# Mutating a minibinder against a 2Fe-2S ferredoxin-type protein

The binder covered a surface made of one helix and several neighbouring loops on a 2Fe-2S ferredoxin-type domain-containing protein from Bacillales. The helix mixed charged and aliphatic side chains, while the loops offered hydrophobic groups and exposed backbone. Every structure and binding outcome described here came from computation, not experiment.

Target sequence: MSMSLKEREHYPVSIILSDHKVSFQADPDEYLLYEALRAGVEWPRACDQGWCLACAARIIEGAVDHSGAYLYYPEDLKEGFVLMCSAKPCSPLTLSHDPHQTRREIVQHRLEKGLLTKAYPKPGWRRGPAKGE

Starting binder, 71 residues: GRPLSDAETEMLELMQMLFNMNRRRFRSARALERFVVRELRRSPNFRRMSRRVQRRMVRQVRRNAEEVFAQ

The predicted pose of the binder on its target:
């Protein structure tokens, strides 16, 4: 038997895309977007800080930590959204993503919940550390 | 409400970005509102929207600006 799996501390992540599924191991100290890109998964990105919404995905199963996100609201979590550029995995994950539809859905969700009127970030916000920072 | 078009999605995302990146640059809600409306009107997507949708976007900008400076 090879080395202990405890020493790696990685979570399996599965992403259901429009016409296929991808899987990779994600370091809990790294943002999901970078782990996906490192695994060769093409993903929309612009700000890498959680305000442009281009990186949005849906959480099917699992938990994430958005403490490093510039703009992530409790209502986003309740609706099952994750911002890949600003979320770290806390468990094994199953996510789904459609490049245009998911972005449209999170924008519409924020409009319907009145979240566009809550211009933020919090005073003193800083992006949380990632591995290698 | 009805599903957003791609153009509407882009404009609302741009609105959110403009507010979050610029909220501290202005001393009044009116000044911030004017800036954001000006930036939205420069977009071809905004220009292609119907007058009803354009007015709704401008009303949303006003509400956002007031919230930034309100209570």
């Amino acid at each position: 038997m090879s080395m202990s799996l405890k020493e790696r501390e990685h979570y399996p992540v599965s992403i259901i895309l429009s016409d296929h599924k991808v899987s990779f191991q994600a370091d809990p100290d790294e943002y999901l977007l970078y782990e996906a890109l490192r695994a060769g998964v093409e993903w929309p990105r612009a700000c890498d800080q959680g305000w442009c919404l281009a990186c949005a995905a849906r959480i099917i199963e699992g938990a994430v930590d958005h403490s490093g996100a510039y703009l992530y609201y409790p209502e986003d979590l309740k609706e099952g959204f994750v911002l890949m550029c600003s979320a770290k995995p806390c468990s094994p994950l199953t996510l789904s993503h459609d490049p245009h539809q998911t972005r449209r859905e999170i924008v519409q969700h924020r409009l319907e919940k009145g979240l566009l009127t809550k211009a933020y970030p919090k005073p003193g916000w800083r992006r949380g550390p990632a591995k290698g920072e | 409400g009805r599903p957003l078009s791609d153009a509407e999605t882009e404009m609302l995302e741009l609105m959110q970005m403009l507010f979050n990146m610029n909220r501290r640059r202005f001393r009044s809600a009116r000044a911030l509102e004017r800036f954001v409306v000006r930036e939205l009107r420069r977009s071809p997507n905004f220009r292609r929207m119907s007058r009803r949708v354009q007015r709704r976007m401008v009303r949303q900008v006003r509400r956002n600006a007031e919230e930034v400076f309100a209570q």

The binder's N-terminal loop hydrogen-bonded to target R104 and Q108. Its first helix formed salt bridges with target R103 and R104, crossed V107 and L116, and reached W51 and L71, while its third helix touched target T117. Each candidate was made from the best design so far, called the parent, and all mutations were in the binder.

## 1. G1R + T9N + L12M

G1R + T9N + L12M came out behind the starting design in the prediction. In the parent's first helix, T9 had rested against target R103, R104 and V107, and L12 against target V107 and L116; the terminal G1 only grazed target Q108. Asparagine may have suited the helix less than threonine, but the candidate could not be placed reliably, so the cause stayed open.

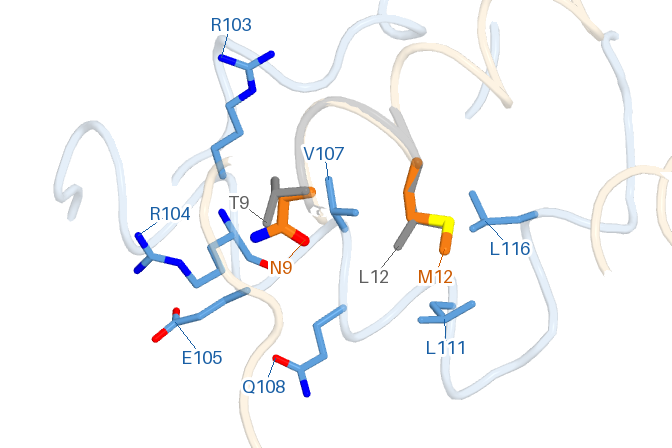
L12M and T9N on the parent's pose near target R103, R104, V107 and L116, with old side chains gray, new ones orange and target residues blue. Each close-up shows one of several predicted models, with close polar atoms joined by dashes; some don't hold up in repeat predictions, and the text doesn't count them.

## 2. E13Q + N20D

Predicted affinity fell with E13Q + N20D. Binder E13 had formed a salt bridge with target R103 and a hydrogen bond to the L53 backbone, while binder N20, further along the first helix, lay against target L71 and A119. Removing a paired charge and adding one beside nonpolar groups could each have been costly.

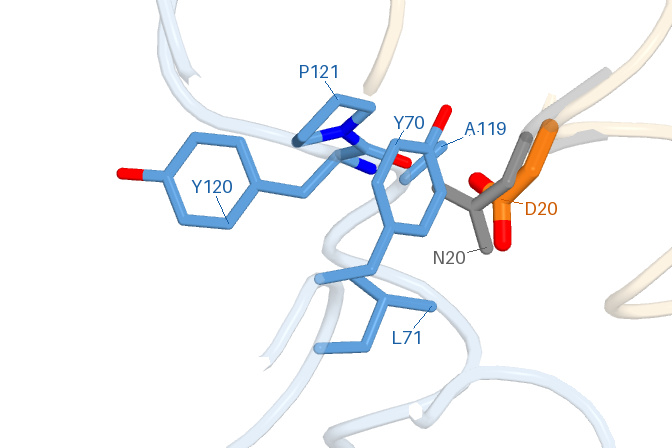
N20D on the parent's pose, near target Y70, L71 and A119.

## 3. P3W

P3W made the design less likely to bind, by the model. The proline, in the binder's N-terminal loop, had only brushed target Q108. Proline restricts the backbone, so its removal may have loosened the loop, but no dependable structure emerged to explain the loss.

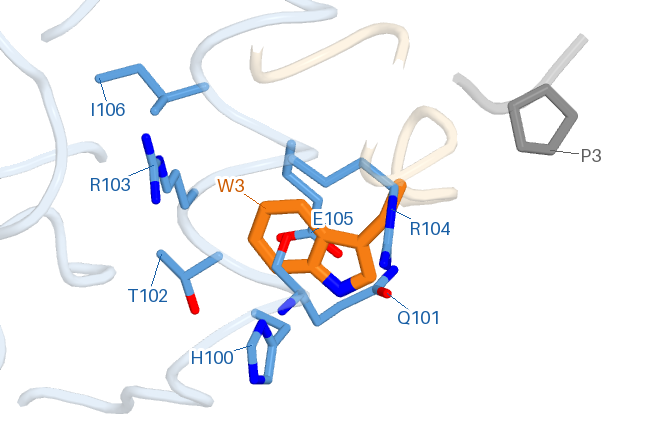
P3W overlaid on the parent's pose, with target Q101, R104 and E105.

## 4. E10D + L12Q

E10D + L12Q brought a predicted loss. Binder E10 had hardly touched target R103, whereas binder L12 had covered target V107 and L116. A polar amide may have fitted that hydrophobic patch poorly, and aspartate favors helices less than glutamate does. The two effects could not be separated.

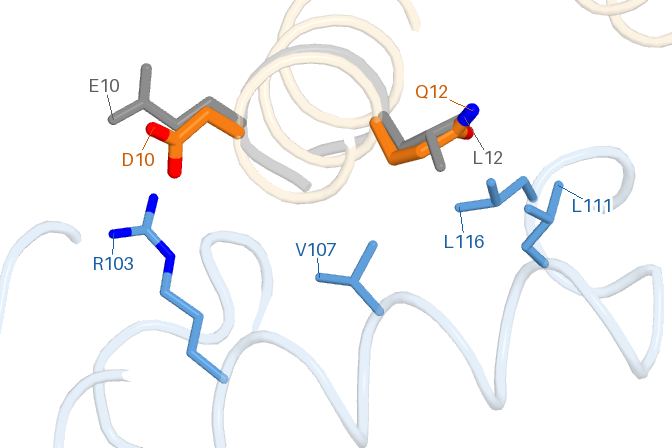
L12Q and E10D on the parent's pose, beside target R103, V107 and L116.

## 5. L12G + Q60N

With L12G + Q60N, predicted affinity rose, and this candidate became the parent. Glycine gave up most of the leucine's contact with target V107 and L116. In the binder's third helix, Q60 had merely skimmed target L111, but N60 hydrogen-bonded to that residue's backbone and used its own backbone to bond to target T117.

Elsewhere, binder M15 gained packing against target L116 and T117, and binder E13 met target V107 while losing its hydrogen bond to L53. Smaller side chains may have let the helices settle differently, although neither mutation could be credited alone.

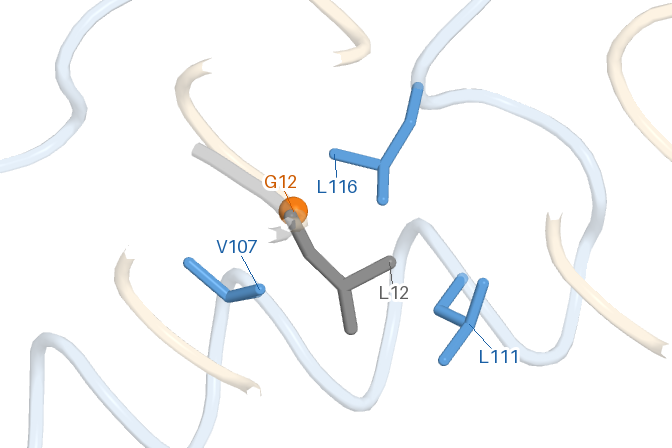
L12G beside target V107, L111 and L116.

## 6. Q16N + M17F

Q16N + M17F came out far behind the new parent in the prediction. In the binder's first helix, Q16 had hydrogen-bonded to target R110 and the W51 backbone while nestling among W51, L71 and L116. Binder M17 had also leaned on target W51. Asparagine, one methylene shorter, may not have reached both partners, and a rigid phenyl ring may have fitted less readily than flexible methionine.

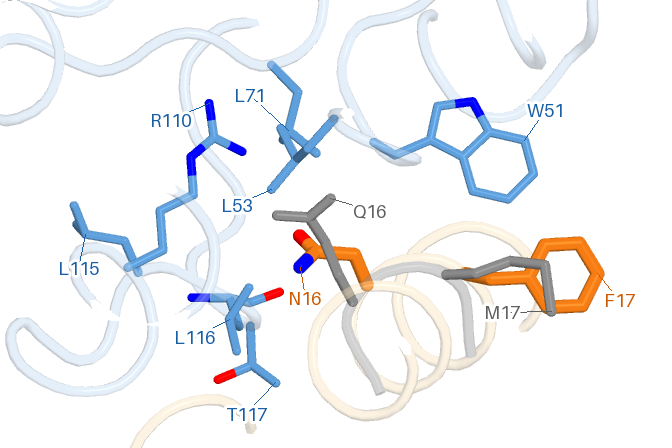
Q16N and M17F on the parent's pose, among target W51, L71, R110 and L116.

## 7. R23I + N60S + N64Q

Predicted affinity was much lower for R23I + N60S + N64Q. Binder R23, in a loop, had touched target A119. In the third helix, N60 had hydrogen-bonded to target L111 and T117, and N64 to target T117 and the G114 backbone. Such bonds depend closely on distance, so altering both side-chain lengths plausibly disturbed them, though the new contacts were uncertain.

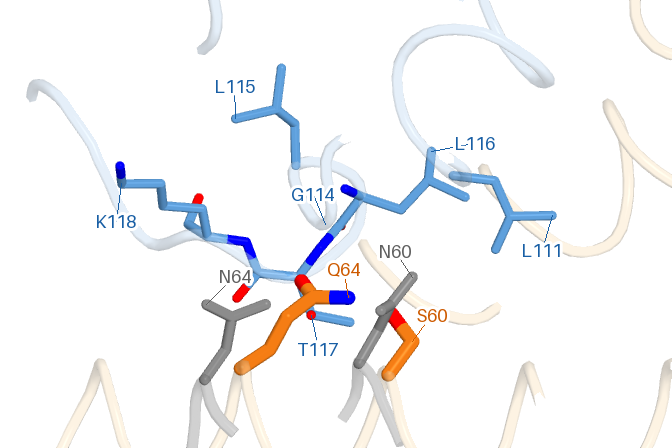
N64Q and N60S overlaid on the parent's pose, near target L111, G114 and T117.

## 8. L4E + M21V + R56K

L4E + M21V + R56K produced a large predicted loss, and the binder adopted a different pose. Its loop residue L4 had lain against target V107, Q108 and L111, with backbone hydrogen bonds to R104 and Q108. Binder M21 had contacted target W51. Neither E4 nor V21 kept a stable contact.

In the third helix, R56 had rested on target L111, whereas K56 sat near the like charge of target K113. Lost hydrophobic packing and charge repulsion may both have contributed.

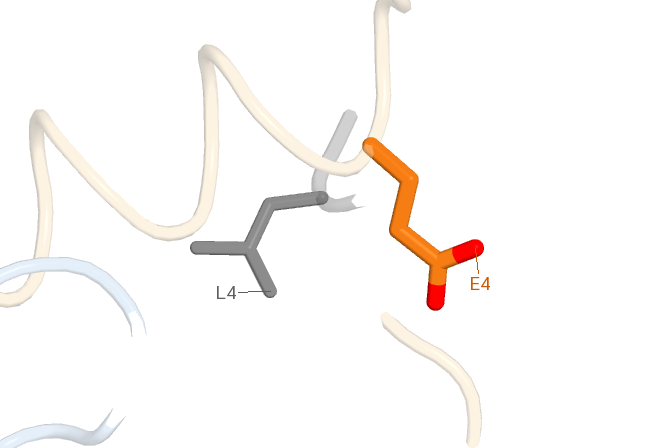
L4E, with the parent binder laid onto the candidate's pose.

## 9. R2E + M15L + M21Q

The model rated R2E + M15L + M21Q far less likely to bind. Binder R2 had bonded to target Q108 through its backbone, which glutamate could in principle also do. Binder M15 had covered target L116 and T117, and binder M21 had met target W51. Branched leucine and polar glutamine may have been poor substitutes for these methionines, but no reliable placement confirmed this.

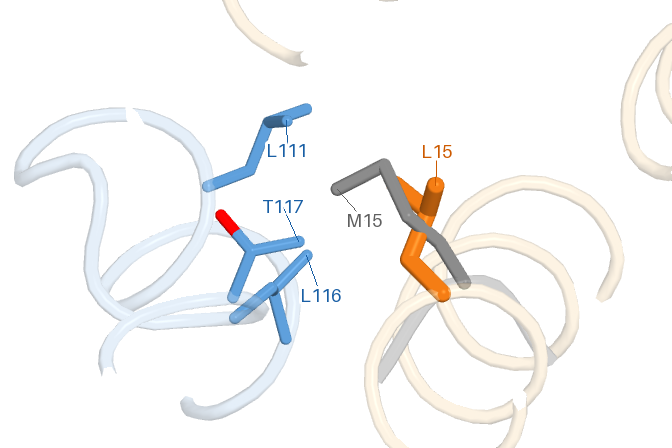
M15L on the parent's pose, near target L111, L116 and T117.

## 10. T9V

T9V gave a large predicted gain and was carried forward. The binder's threonine had contacted target R103 and V107; valine kept both and added R104. The two side chains have nearly the same shape, but valine carries a methyl in place of the hydroxyl. A fully nonpolar group probably better suited target V107 and the aliphatic stems of the arginines, consistent with the loss of the candidate containing polar T9N.

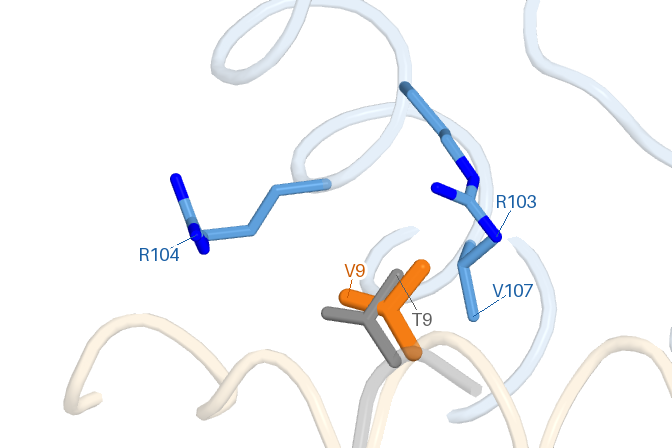
T9V among target R103, R104 and V107.

## 11. P3W + N20Q

Against this new parent, predicted affinity fell sharply with P3W + N20Q. Binder P3 had lightly touched target R104 and Q108, and binder N20 had sat against target W51 and L71. Both replacements added bulk, but the model found no convincing arrangement, and the old contacts did not explain the result.

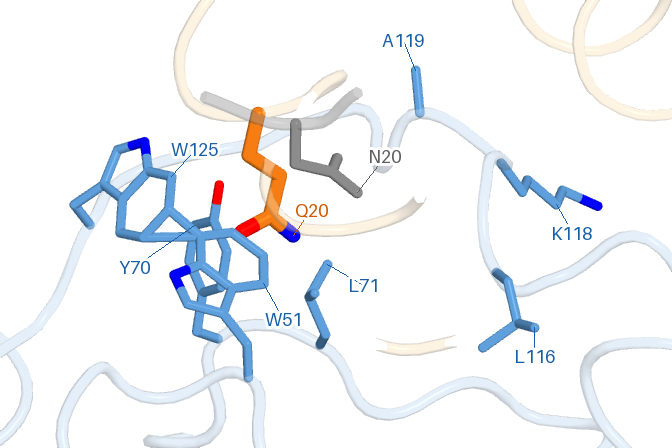
N20Q on the parent's pose, near target W51, L71, L116 and K118.

## 12. E13D + R24M + N64V

E13D + R24M + N64V finished far behind in the prediction. Binder E13 had paired with target R103 and touched C52; aspartate kept the charge but perhaps lacked the reach. Binder N64 had hydrogen-bonded to target G114 and T117, which a valine side chain cannot do. The binder's loop residue R24 had made only glancing contact with target P123.

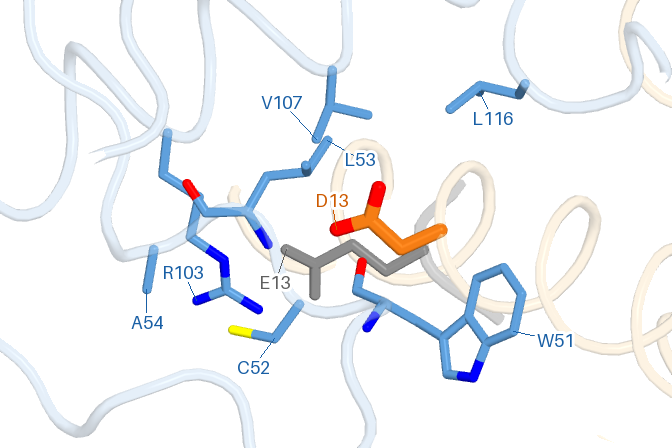
E13D overlaid on the parent's pose, beside target C52, L53 and R103.

## 13. D6T + E13D + F19Y

A large predicted loss followed D6T + E13D + F19Y. Two salt bridges from the first helix were at stake: threonine removed the charge that had paired with target R104, and aspartate shortened the partner of target R103. Binder F19, which had rested on target T117, acquired a hydroxyl. Weaker charge pairing was a plausible cause, though no mutation was isolated.

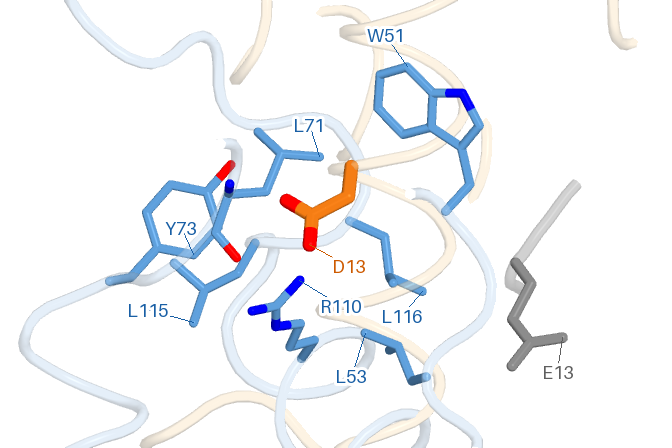
E13D on the parent's pose, with target W51, L53 and R110.

## 14. P3W

P3W alone, now on the parent carrying V9, G12 and N60, left predicted affinity much lower. The binder's proline had scarcely reached target R104 and Q108, and the tryptophan's contacts could not be assigned with confidence. As in candidate 3, so little contact was at stake that it did not account for the loss.

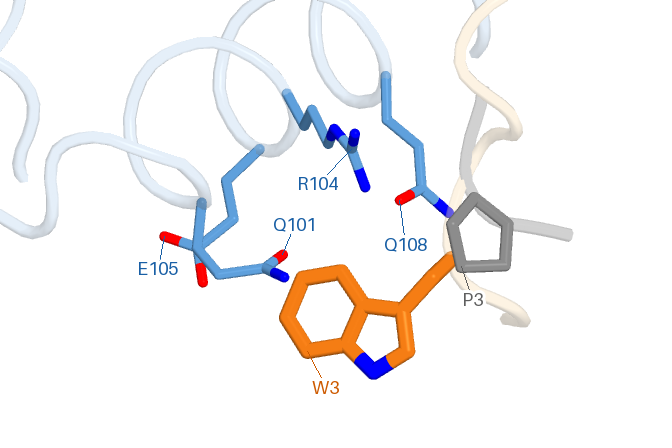
P3W near target Q101, R104, E105 and Q108.

## 15. P3W + E10S

P3W + E10S was much less likely to bind, by the model. Both binder positions had been peripheral, P3 beside target R104 and Q108, and E10 beside target R103. Serine removed a negative charge near that arginine, but P3W alone had already caused a large loss, so the serine's effect remained unknown.

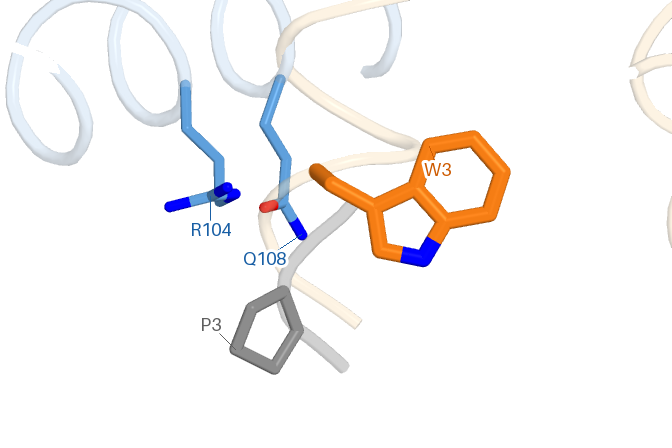
P3W on the parent's pose, beside target R104 and Q108.

## 16. P3W + N20Q + R23V

P3W + N20Q + R23V came out ahead in the prediction, and all three mutations were kept. Where proline had made little contact, binder W3 lay across target R104, E105 and Q108. Binder Q20 retained the packing against target W51 and L71, and this longer residue added hydrogen bonds to target Y73 and the backbones of L116 and K118. Binder V23 only grazed target A119, on which R23 had rested.

Only R23V distinguished this candidate from candidate 11, so it turned a large loss into a gain in this background. Its own contacts did not explain why, and it was never tested alone. It may have altered the binder's loop enough to accommodate the other mutations.

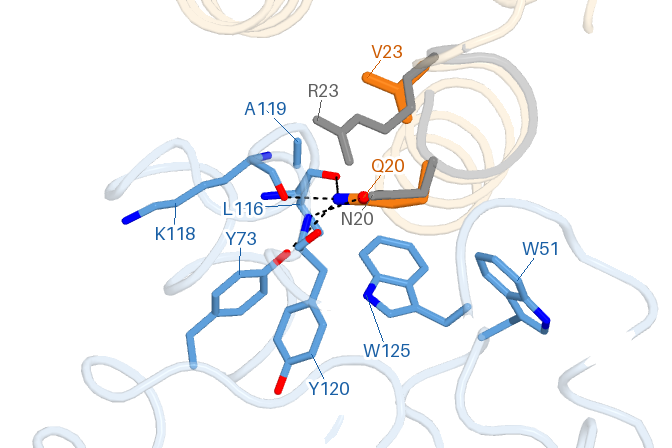
N20Q and R23V near target W51, Y73, L116, K118 and A119.

## What the target wants from a binder

Candidate 16 was the best overall, carrying P3W + T9V + L12G + N20Q + R23V + Q60N. Its predicted affinity was far higher than the starting design's, and its interface was modelled with confidence.

Final sequence: GRWLSDAEVEMGELMQMLFQMNVRRFRSARALERFVVRELRRSPNFRRMSRRVQRRMVRNVRRNAEEVFAQ

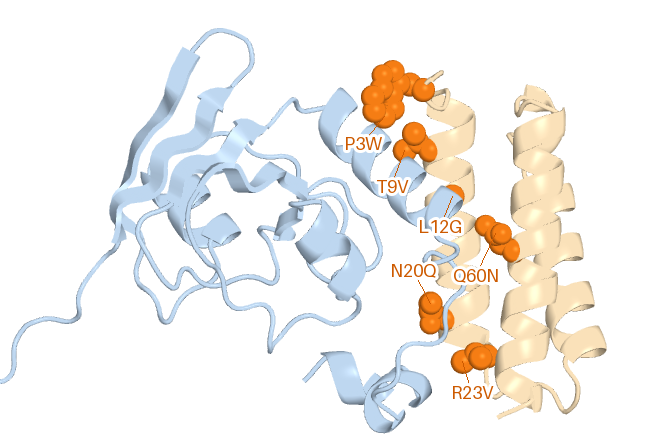
The final complex, with the target pale blue, the binder pale orange and side chains that differ from the start as orange spheres.

Along the target helix, the predictions favored nonpolar packing around V107, supplied by binder L4 and especially V9, the clearest single improvement. Acidic binder residues D6 and E13 flanked that valine and paired with target R104 and R103.

Over the target loops, the favored design combined hydrophobic residues with amides of suitable length. Binder M17 and M21 covered target W51, while binder M15 and F19 met target T117. Glutamines at binder positions 16 and 20 and asparagines at 60 and 64 hydrogen-bonded to exposed target backbone.

The predictions disfavored candidates that neutralized or shortened binder E13, shortened Q16, replaced N64, or put polar groups at positions 4, 12 or 21, although all that evidence came from combined mutations. Context also mattered: binder G12 was favored together with N60, and W3 and Q20 only when V23 accompanied them.